# Minibinder design against a C4-type zinc ribbon domain-containing protein from Acidobacteriota bacterium

Target sequence: MNTQLEKILMLQDLDLMIHDMGDNDIADQEKKLGFAMNQLDALQTAREDLATEIDGELIQRYDKLSGRYKRVVVPVKNNVCLACFLKQPTQYSTGQMETVRTCESCSRILYLL

Starting binder, 74 residues: SFKKEAEEAIKLAKKAINERDYDAMKALKYKIILAIMAFPKYDVSEKLKKELVEVYLTMTKIVQAEEFENELFQ

Predicted complex (target, then binder):
Amino acid sequence: MNTQLEKILMLQDLDLMIHDMGDNDIADQEKKLGFAMNQLDALQTAREDLATEIDGELIQRYDKLSGRYKRVVVPVKNNVCLACFLKQPTQYSTGQMETVRTCESCSRILYLL
Amino acid sequence: SFKKEAEEAIKLAKKAINERDYDAMKALKYKIILAIMAFPKYDVSEKLKKELVEVYLTMTKIVQAEEFENELFQ
């Protein structure tokens, strides 16, 4: 997996974790996971640090799409985007390691399962 | 120590992956991602760093695939 793709996938997970900690319905989960109020600060700091390691164009694309979709970095399997279920060009299946791919239909960022 | 805790987290992650224990994987992802982001503060080997990232990404793929499949059944 491309290093930039790995980082943006981890960034998405951090954002989802931060969002989950903001919900009242997750209070019991916080006790199970041993979360304290300071855990949110740790996640936010990790998010800020990770963002400095990601190409500006990639993080701008992520930020733009996160206004429309809960999950922006999504899997592709057998050339099908699993977020929108539309087939992608096969020439992208082997991938150049330097190129981050997006879905031809929904524009979401793709990673291979 | 940080090294010891990271090595234990890797063991637990491999077990959770093998057992397809989704709740354990979700909990471990919180712990492991914070450990990955703490690497600049600690003198840890690149091998340990790569192992943490590998188990994290493996768990992420498994958990995300399950979440997308659940959305299909709604």

All structures and binding outcomes below were computed, and none was measured.

## 1. Q64Y

Q64Y probably impaired binding relative to the starting binder, which remained the working design. Gln64, in the binder's third helix, had rested against target Tyr111 and hydrogen-bonded to it. Tyrosine stayed in contact with Tyr111 and reached target Leu9 and Asp13, but its hydrogen bond went to Asp13 instead. Binder Met37 also lost touch with target Asp49. The slimmer amide and its bond to Tyr111 may have suited this site better than a ring.

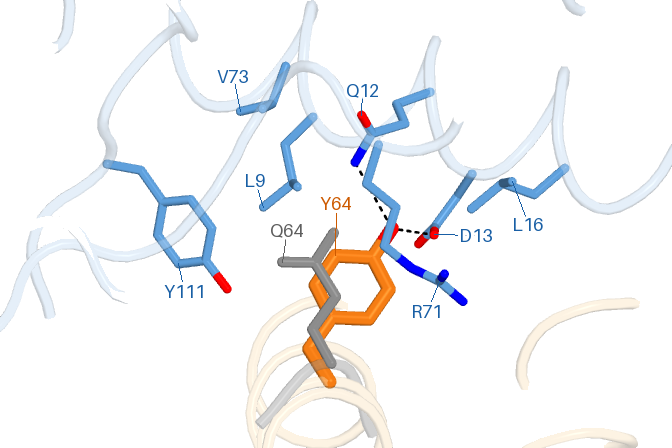
Q64Y near target Leu9, Asp13 and Tyr111, with the old side chain in gray, the new one in orange and target residues in blue. The close-ups each come from a single predicted structure, whose polar contacts are dashed; the description keeps to bonds found in a majority of the models.

## 2. K29D

The predicted binding call for K29D was no change, and it was not kept. Lys29, in the binder's second helix, had formed a salt bridge with target Asp13; aspartate put a like charge beside that residue. Elsewhere, binder Tyr56 gained a hydrogen bond to the backbone of target Leu9, while binder Leu34 lost target Ala42. The tolerance of a charge reversal suggested that the salt bridge was dispensable, or that the new bond compensated.

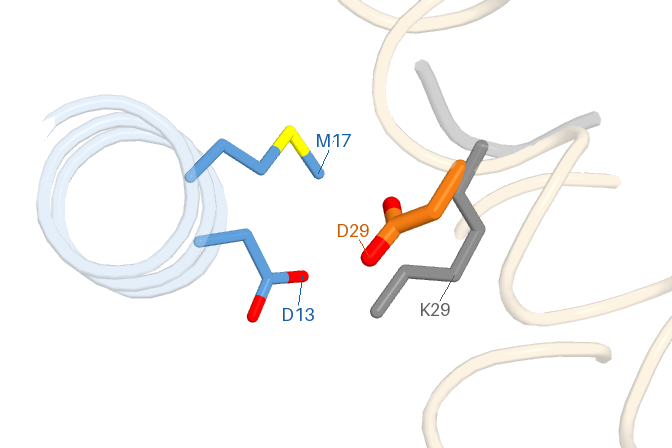
K29D with target Asp13 and Met17.

## 3. M37F

Carrying M37F, the binder was predicted to attach more firmly, and this variant became the working design. Met37, in the second helix, had lain against target Ala46, Asp49 and Leu50. Phenylalanine kept Ala46 and Leu50 and exchanged the charged Asp49 for target Met10. A broad, rigid ring plausibly filled this nonpolar space between target helices better than a flexible chain.

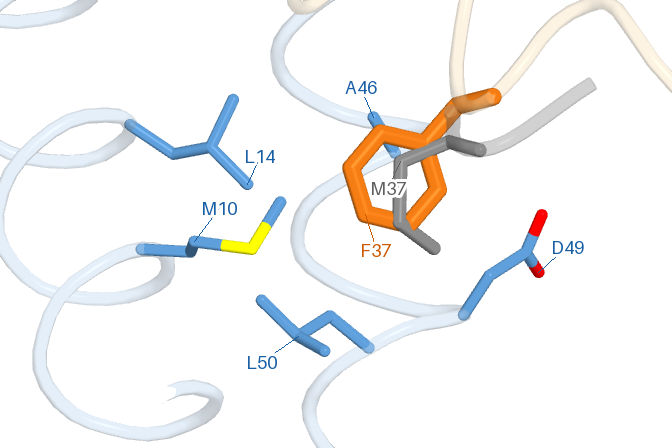
M37F among target Met10, Ala46, Asp49 and Leu50.

## 4. I33E

With I33E, computed affinity fell far below that of the working design, and the mutation was dropped. Ile33, in the binder's second helix, had nestled against target Leu14 and Met17. Glutamate still touched Met17 and hydrogen-bonded to the Leu14 backbone, but brought its negative charge close to target Asp13. Nearby, binder Leu34 traded target Ala42 for Met17, Phe37 reached Leu14, and Tyr30 lost target Met21. Placing a charge in an oily patch was the likely cost, perhaps compounded by repulsion.

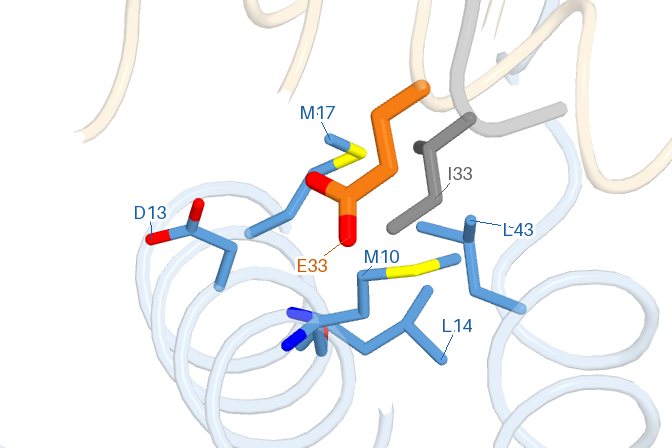
I33E beside target Asp13, Leu14 and Met17.

## 5. F68L

With F68L adopted, the target was expected to be held more tightly, so it joined M37F in the working design. Phe68, in the binder's third helix, had touched target Arg71, Val74, Pro75, Leu82 and Ala83. Leucine retained all but Ala83, and binder Gln64 gained a hydrogen bond to the backbone of target Val73. The smaller hydrophobic side chain may have let the helix settle more snugly against the target's strand.

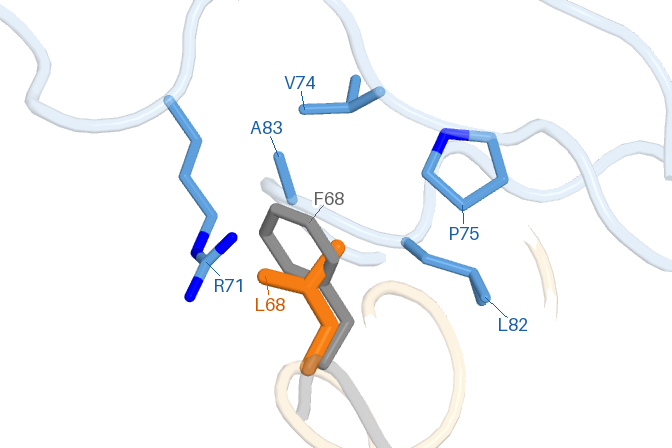
F68L among target Arg71, Val74, Pro75, Leu82 and Ala83.

## 6. F37I

The prediction was that F37I greatly weakened binding, so Phe37 stayed. In the working design the ring spanned target Ala46 and Leu50, whereas isoleucine reached only Ala46. Both methionine and phenylalanine had extended to Leu50, which suggested that hydrophobicity alone was insufficient here. A shorter side chain, branched near the backbone, probably left the space underfilled.

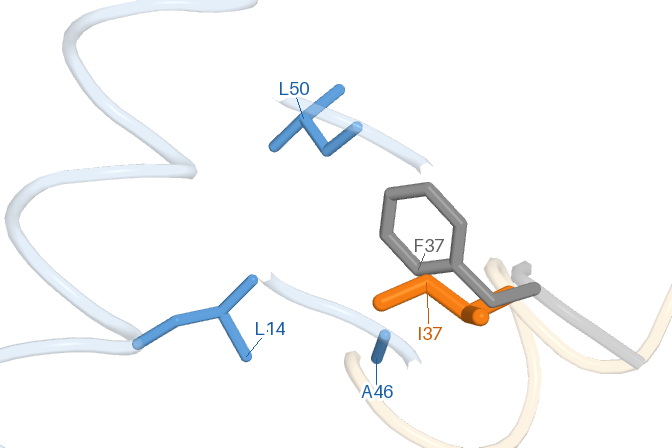
F37I with target Leu14, Ala46 and Leu50.

## 7. A65E

A65E probably made no difference to binding and was not carried forward. Ala65, in the binder's third helix, had touched the target's terminal Leu113. Glutamate preserved that contact and added a salt bridge to target Lys77, while binder Lys61 lost its own contact with Leu113. The new ion pair may have been worth little, since charged groups give up favorable interactions with water to form one.

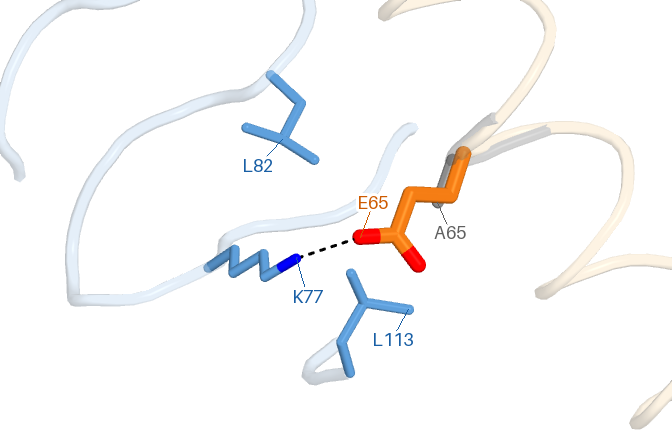
A65E near target Lys77, Leu82 and Leu113.

## 8. K29H

The predicted call for K29H was a large loss, and the working design kept Lys29. Where lysine had formed a salt bridge with target Asp13, histidine only grazed Asp13 and Met17. The missing bridge could not by itself account for the result, because K29D had also removed it with no apparent penalty. The ring may have fitted poorly, but the contacts did not explain so large a drop.

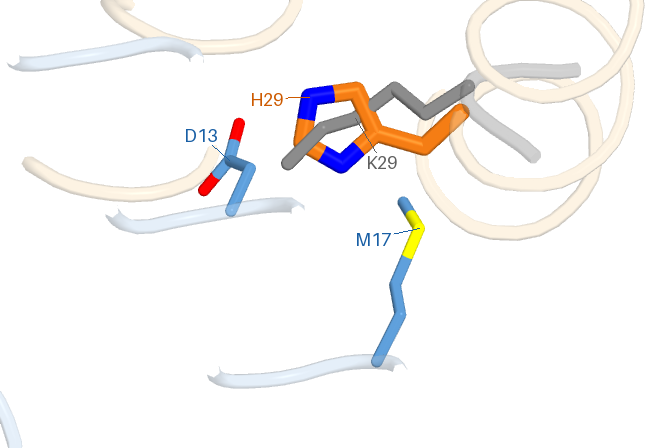
K29H with target Asp13 and Met17.

## 9. Y30N

Carrying Y30N, the binder was expected to attach less firmly, and the variant was set aside. Tyr30, in the second helix, had leaned on target Met17, and asparagine still touched it. Binder Phe37 gained target Leu14, while Lys61 lost target Leu113. These shifts offered no clear explanation, although a short polar amide would be expected to cover a methionine less well than a large ring.

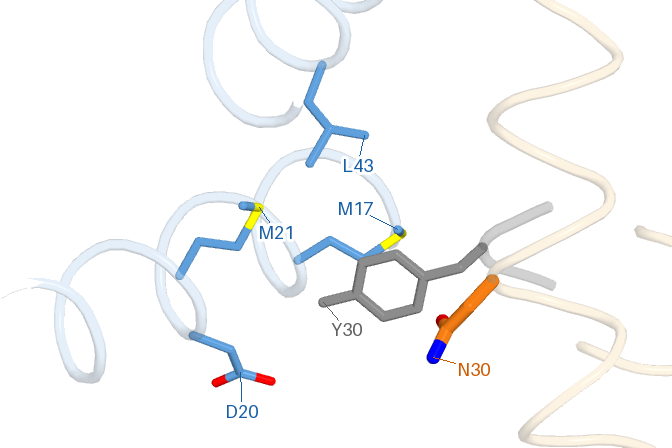
Y30N near target Met17, Asp20, Met21 and Leu43.

## 10. E69K

Under E69K, computed affinity stayed about level with the working design, which was left unchanged. Glu69, in the binder's third helix, had formed a salt bridge with target Lys77; lysine found no lasting partner on the target. Binder Lys61 and Leu68 also lost target Leu113 and Val74, respectively. As with A65E, pairing with Lys77 appeared to matter little.

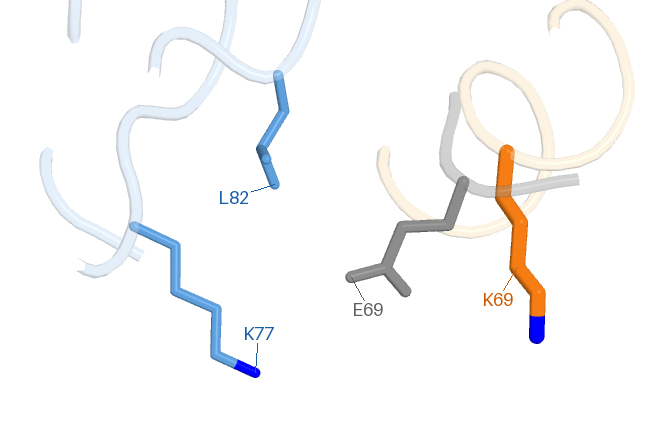
E69K with target Lys77 and Leu82.

## 11. L68E

Had L68E been adopted, the target was predicted to be held more weakly, so Leu68 stayed. Leucine had fitted among target Arg71, Val74, Pro75 and Leu82. Glutamate kept only Pro75 and Leu82 and formed no salt bridge with Arg71. Despite the nearby arginine, this site seemed to call for nonpolar surface rather than a complementary charge.

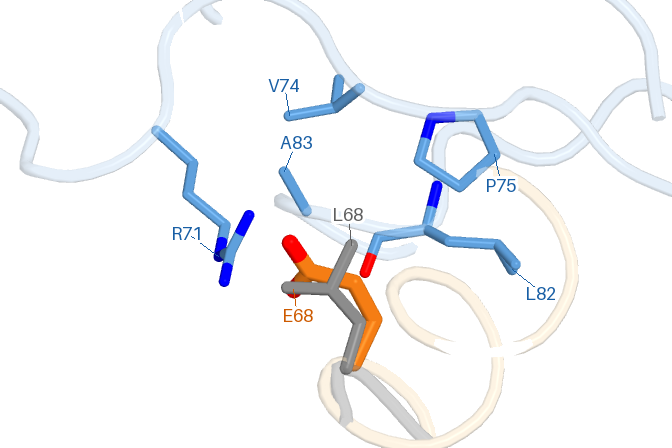
L68E among target Arg71, Val74, Pro75 and Leu82.

## 12. E67D

The models suggested that E67D left binding essentially unchanged, and it was not retained. Glu67, in the binder's third helix, had formed a salt bridge with target Arg71, and the shorter aspartate did the same. The flexible arginine could presumably accommodate either length. Because both residues were acidic, this variant did not test whether the bridge itself was needed.

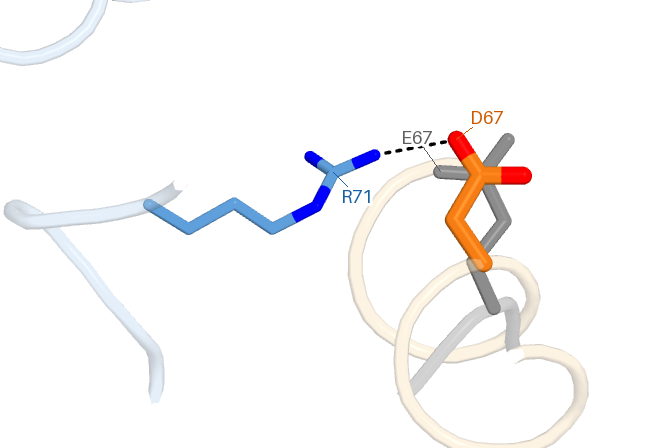
E67D with target Arg71.

## 13. Y30M

Y30M probably had no real effect on binding, and Tyr30 remained in the working design. Methionine rested against target Met17, as tyrosine had. Taken with the predicted loss for Y30N, this suggested that the position needed a sizeable, largely nonpolar side chain, but neither an aromatic ring nor a hydroxyl.

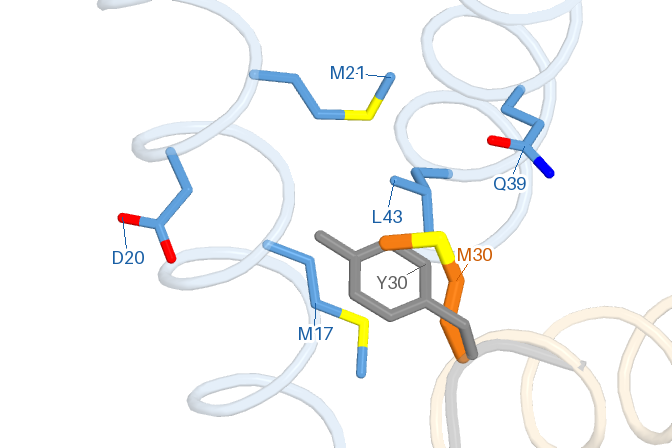
Y30M near target Met17, Met21 and Leu43.

## 14. I33K

The computed call for I33K was a large loss, so Ile33 was kept. Lysine maintained isoleucine's contacts with target Leu14 and Met17 and added both a salt bridge and a backbone hydrogen bond to target Asp13. Binder Phe37 shifted from target Leu50 to Leu14, and the backbone of binder Lys61 bonded to target Tyr111. Binder Leu34, however, lost target Ala42 and Leu43.

Since both charges fared badly at position 33, repulsion from Asp13 could not be the whole explanation. Disruption of the hydrophobic cluster fitted both results, and the added polar bonds apparently did not make up for it.

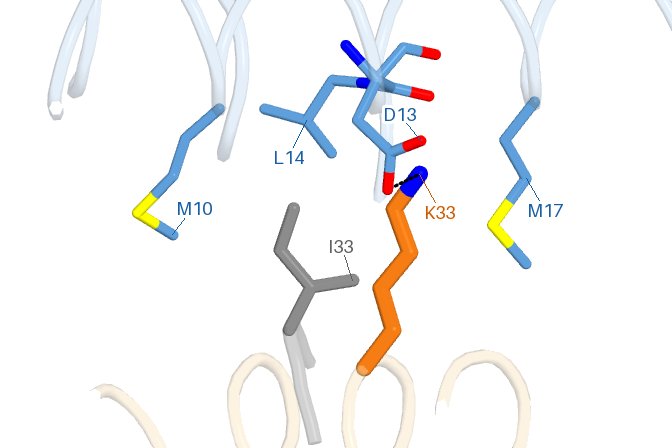
I33K beside target Asp13, Leu14 and Met17.

## 15. T60I

Carrying T60I, the binder was predicted to attach about as firmly as before, and the mutation was not kept. Thr60, in the third helix, had touched target Leu9 and hydrogen-bonded to target Asp13. Isoleucine gave up the bond but lay against Leu9, Met10 and Asp13. Binder Lys29 drew against Asp13, Phe37 reached target Asp49, and Lys61 exchanged target Leu113 for Leu9. Extra nonpolar contact may have balanced the lost hydrogen bond.

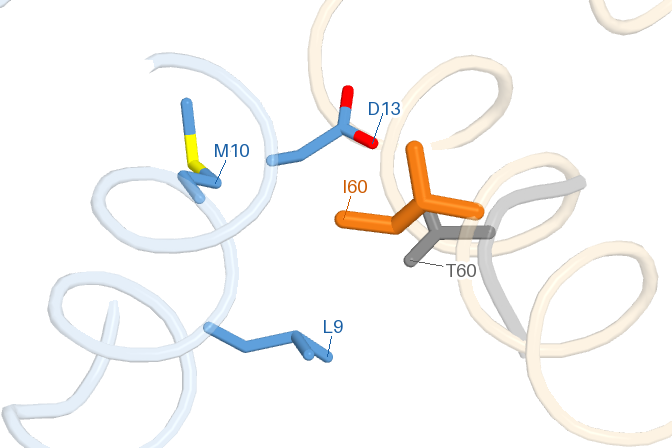
T60I with target Leu9, Met10 and Asp13.

## 16. L34V

With L34V, predicted affinity was about that of the working design, which kept Leu34. This residue in the binder's second helix sat against target Ala42 and Leu43, and valine reached both as well. In contrast to position 37, a shorter branched side chain seemed sufficient here, probably because it preserved the same partners.

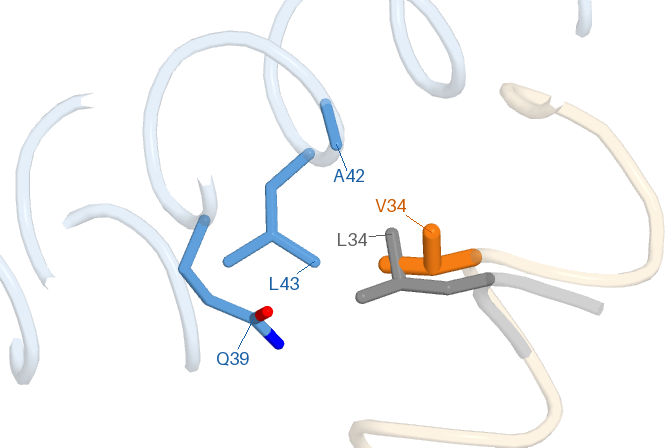
L34V near target Gln39, Ala42 and Leu43.

## 17. E69Y

Had E69Y been adopted, the target was expected to be held about equally tightly, and Glu69 stayed. Tyrosine gave up the salt bridge to target Lys77 and lay against target Leu82 instead. As with E69K, binder Lys61 lost target Leu113 and binder Leu68 lost target Val74. Acidic, basic and aromatic residues all fared similarly, suggesting that position 69 contributed little.

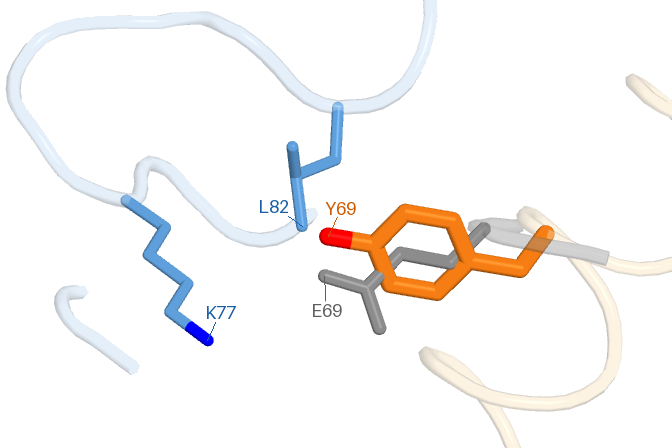
E69Y with target Lys77 and Leu82.

## 18. L68W

The prediction was that L68W weakened binding, and it was dropped. Tryptophan kept leucine's contacts with target Arg71, Val74, Pro75 and Leu82 and added target Ala83. However, binder Gln64 lost its hydrogen bond to the backbone of target Val73, and binder Lys61 lost target Leu113. Phenylalanine had likewise touched Ala83 while the Val73 bond was absent, so large rings may have propped the helix away from the target.

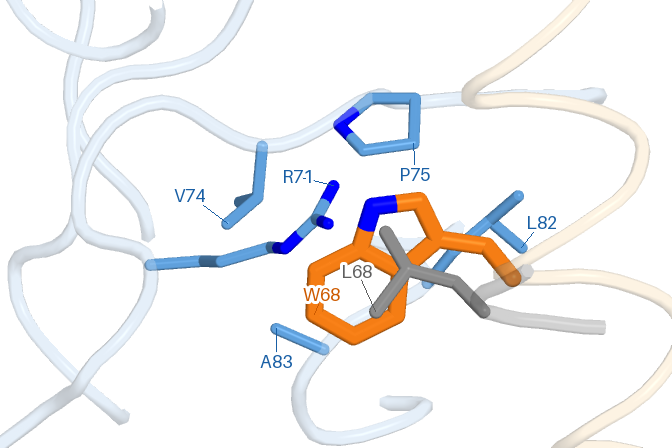
L68W among target Arg71, Val74, Pro75, Leu82 and Ala83.

## Final design

The best design overall carried M37F/F68L. It was predicted to bind far better than the starting binder, and its interface was modelled with confidence.

Final sequence: SFKKEAEEAIKLAKKAINERDYDAMKALKYKIILAIFAFPKYDVSEKLKKELVEVYLTMTKIVQAEELENELFQ

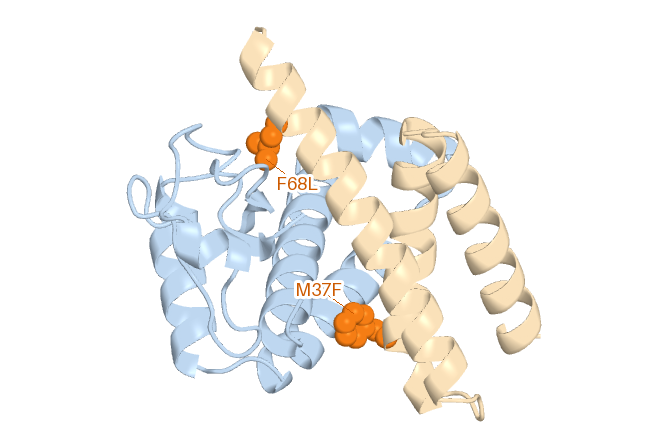
The whole final complex, with the target in pale blue, the binder in pale orange and the side chains changed by M37F/F68L as orange spheres.

## What the predictions favored

On the binder's second helix, the predictions favored a hydrophobic face against the target's helices. Position 33 did best with isoleucine against target Leu14 and Met17, and either charge was very costly. Position 37 needed the reach to meet target Leu50 as well as Ala46: phenylalanine surpassed methionine, and isoleucine fell far short. Position 30 accepted tyrosine or methionine, and position 34 leucine or valine.

On the third helix, they favored a medium-sized nonpolar residue at position 68, where leucine fitted among target Arg71, Val74, Pro75 and Leu82 and outperformed both aromatic rings and glutamate. Position 64 preferred glutamine to tyrosine; in the final model it hydrogen-bonded to target Gln12, Tyr111 and the Val73 backbone. Position 60 took threonine or isoleucine. Binder Tyr56, Leu57, Lys61 and Leu72 also touched the target but were never varied.

Salt bridges offered little predicted leverage: adding one at position 65, shortening the acid at 67 or removing the bridge at 69 changed little, and position 29 tolerated aspartate. The choices to avoid were charge at 33 or 68, isoleucine at 37, asparagine at 30, large rings at 64 or 68 and, for reasons that remained unclear, histidine at 29.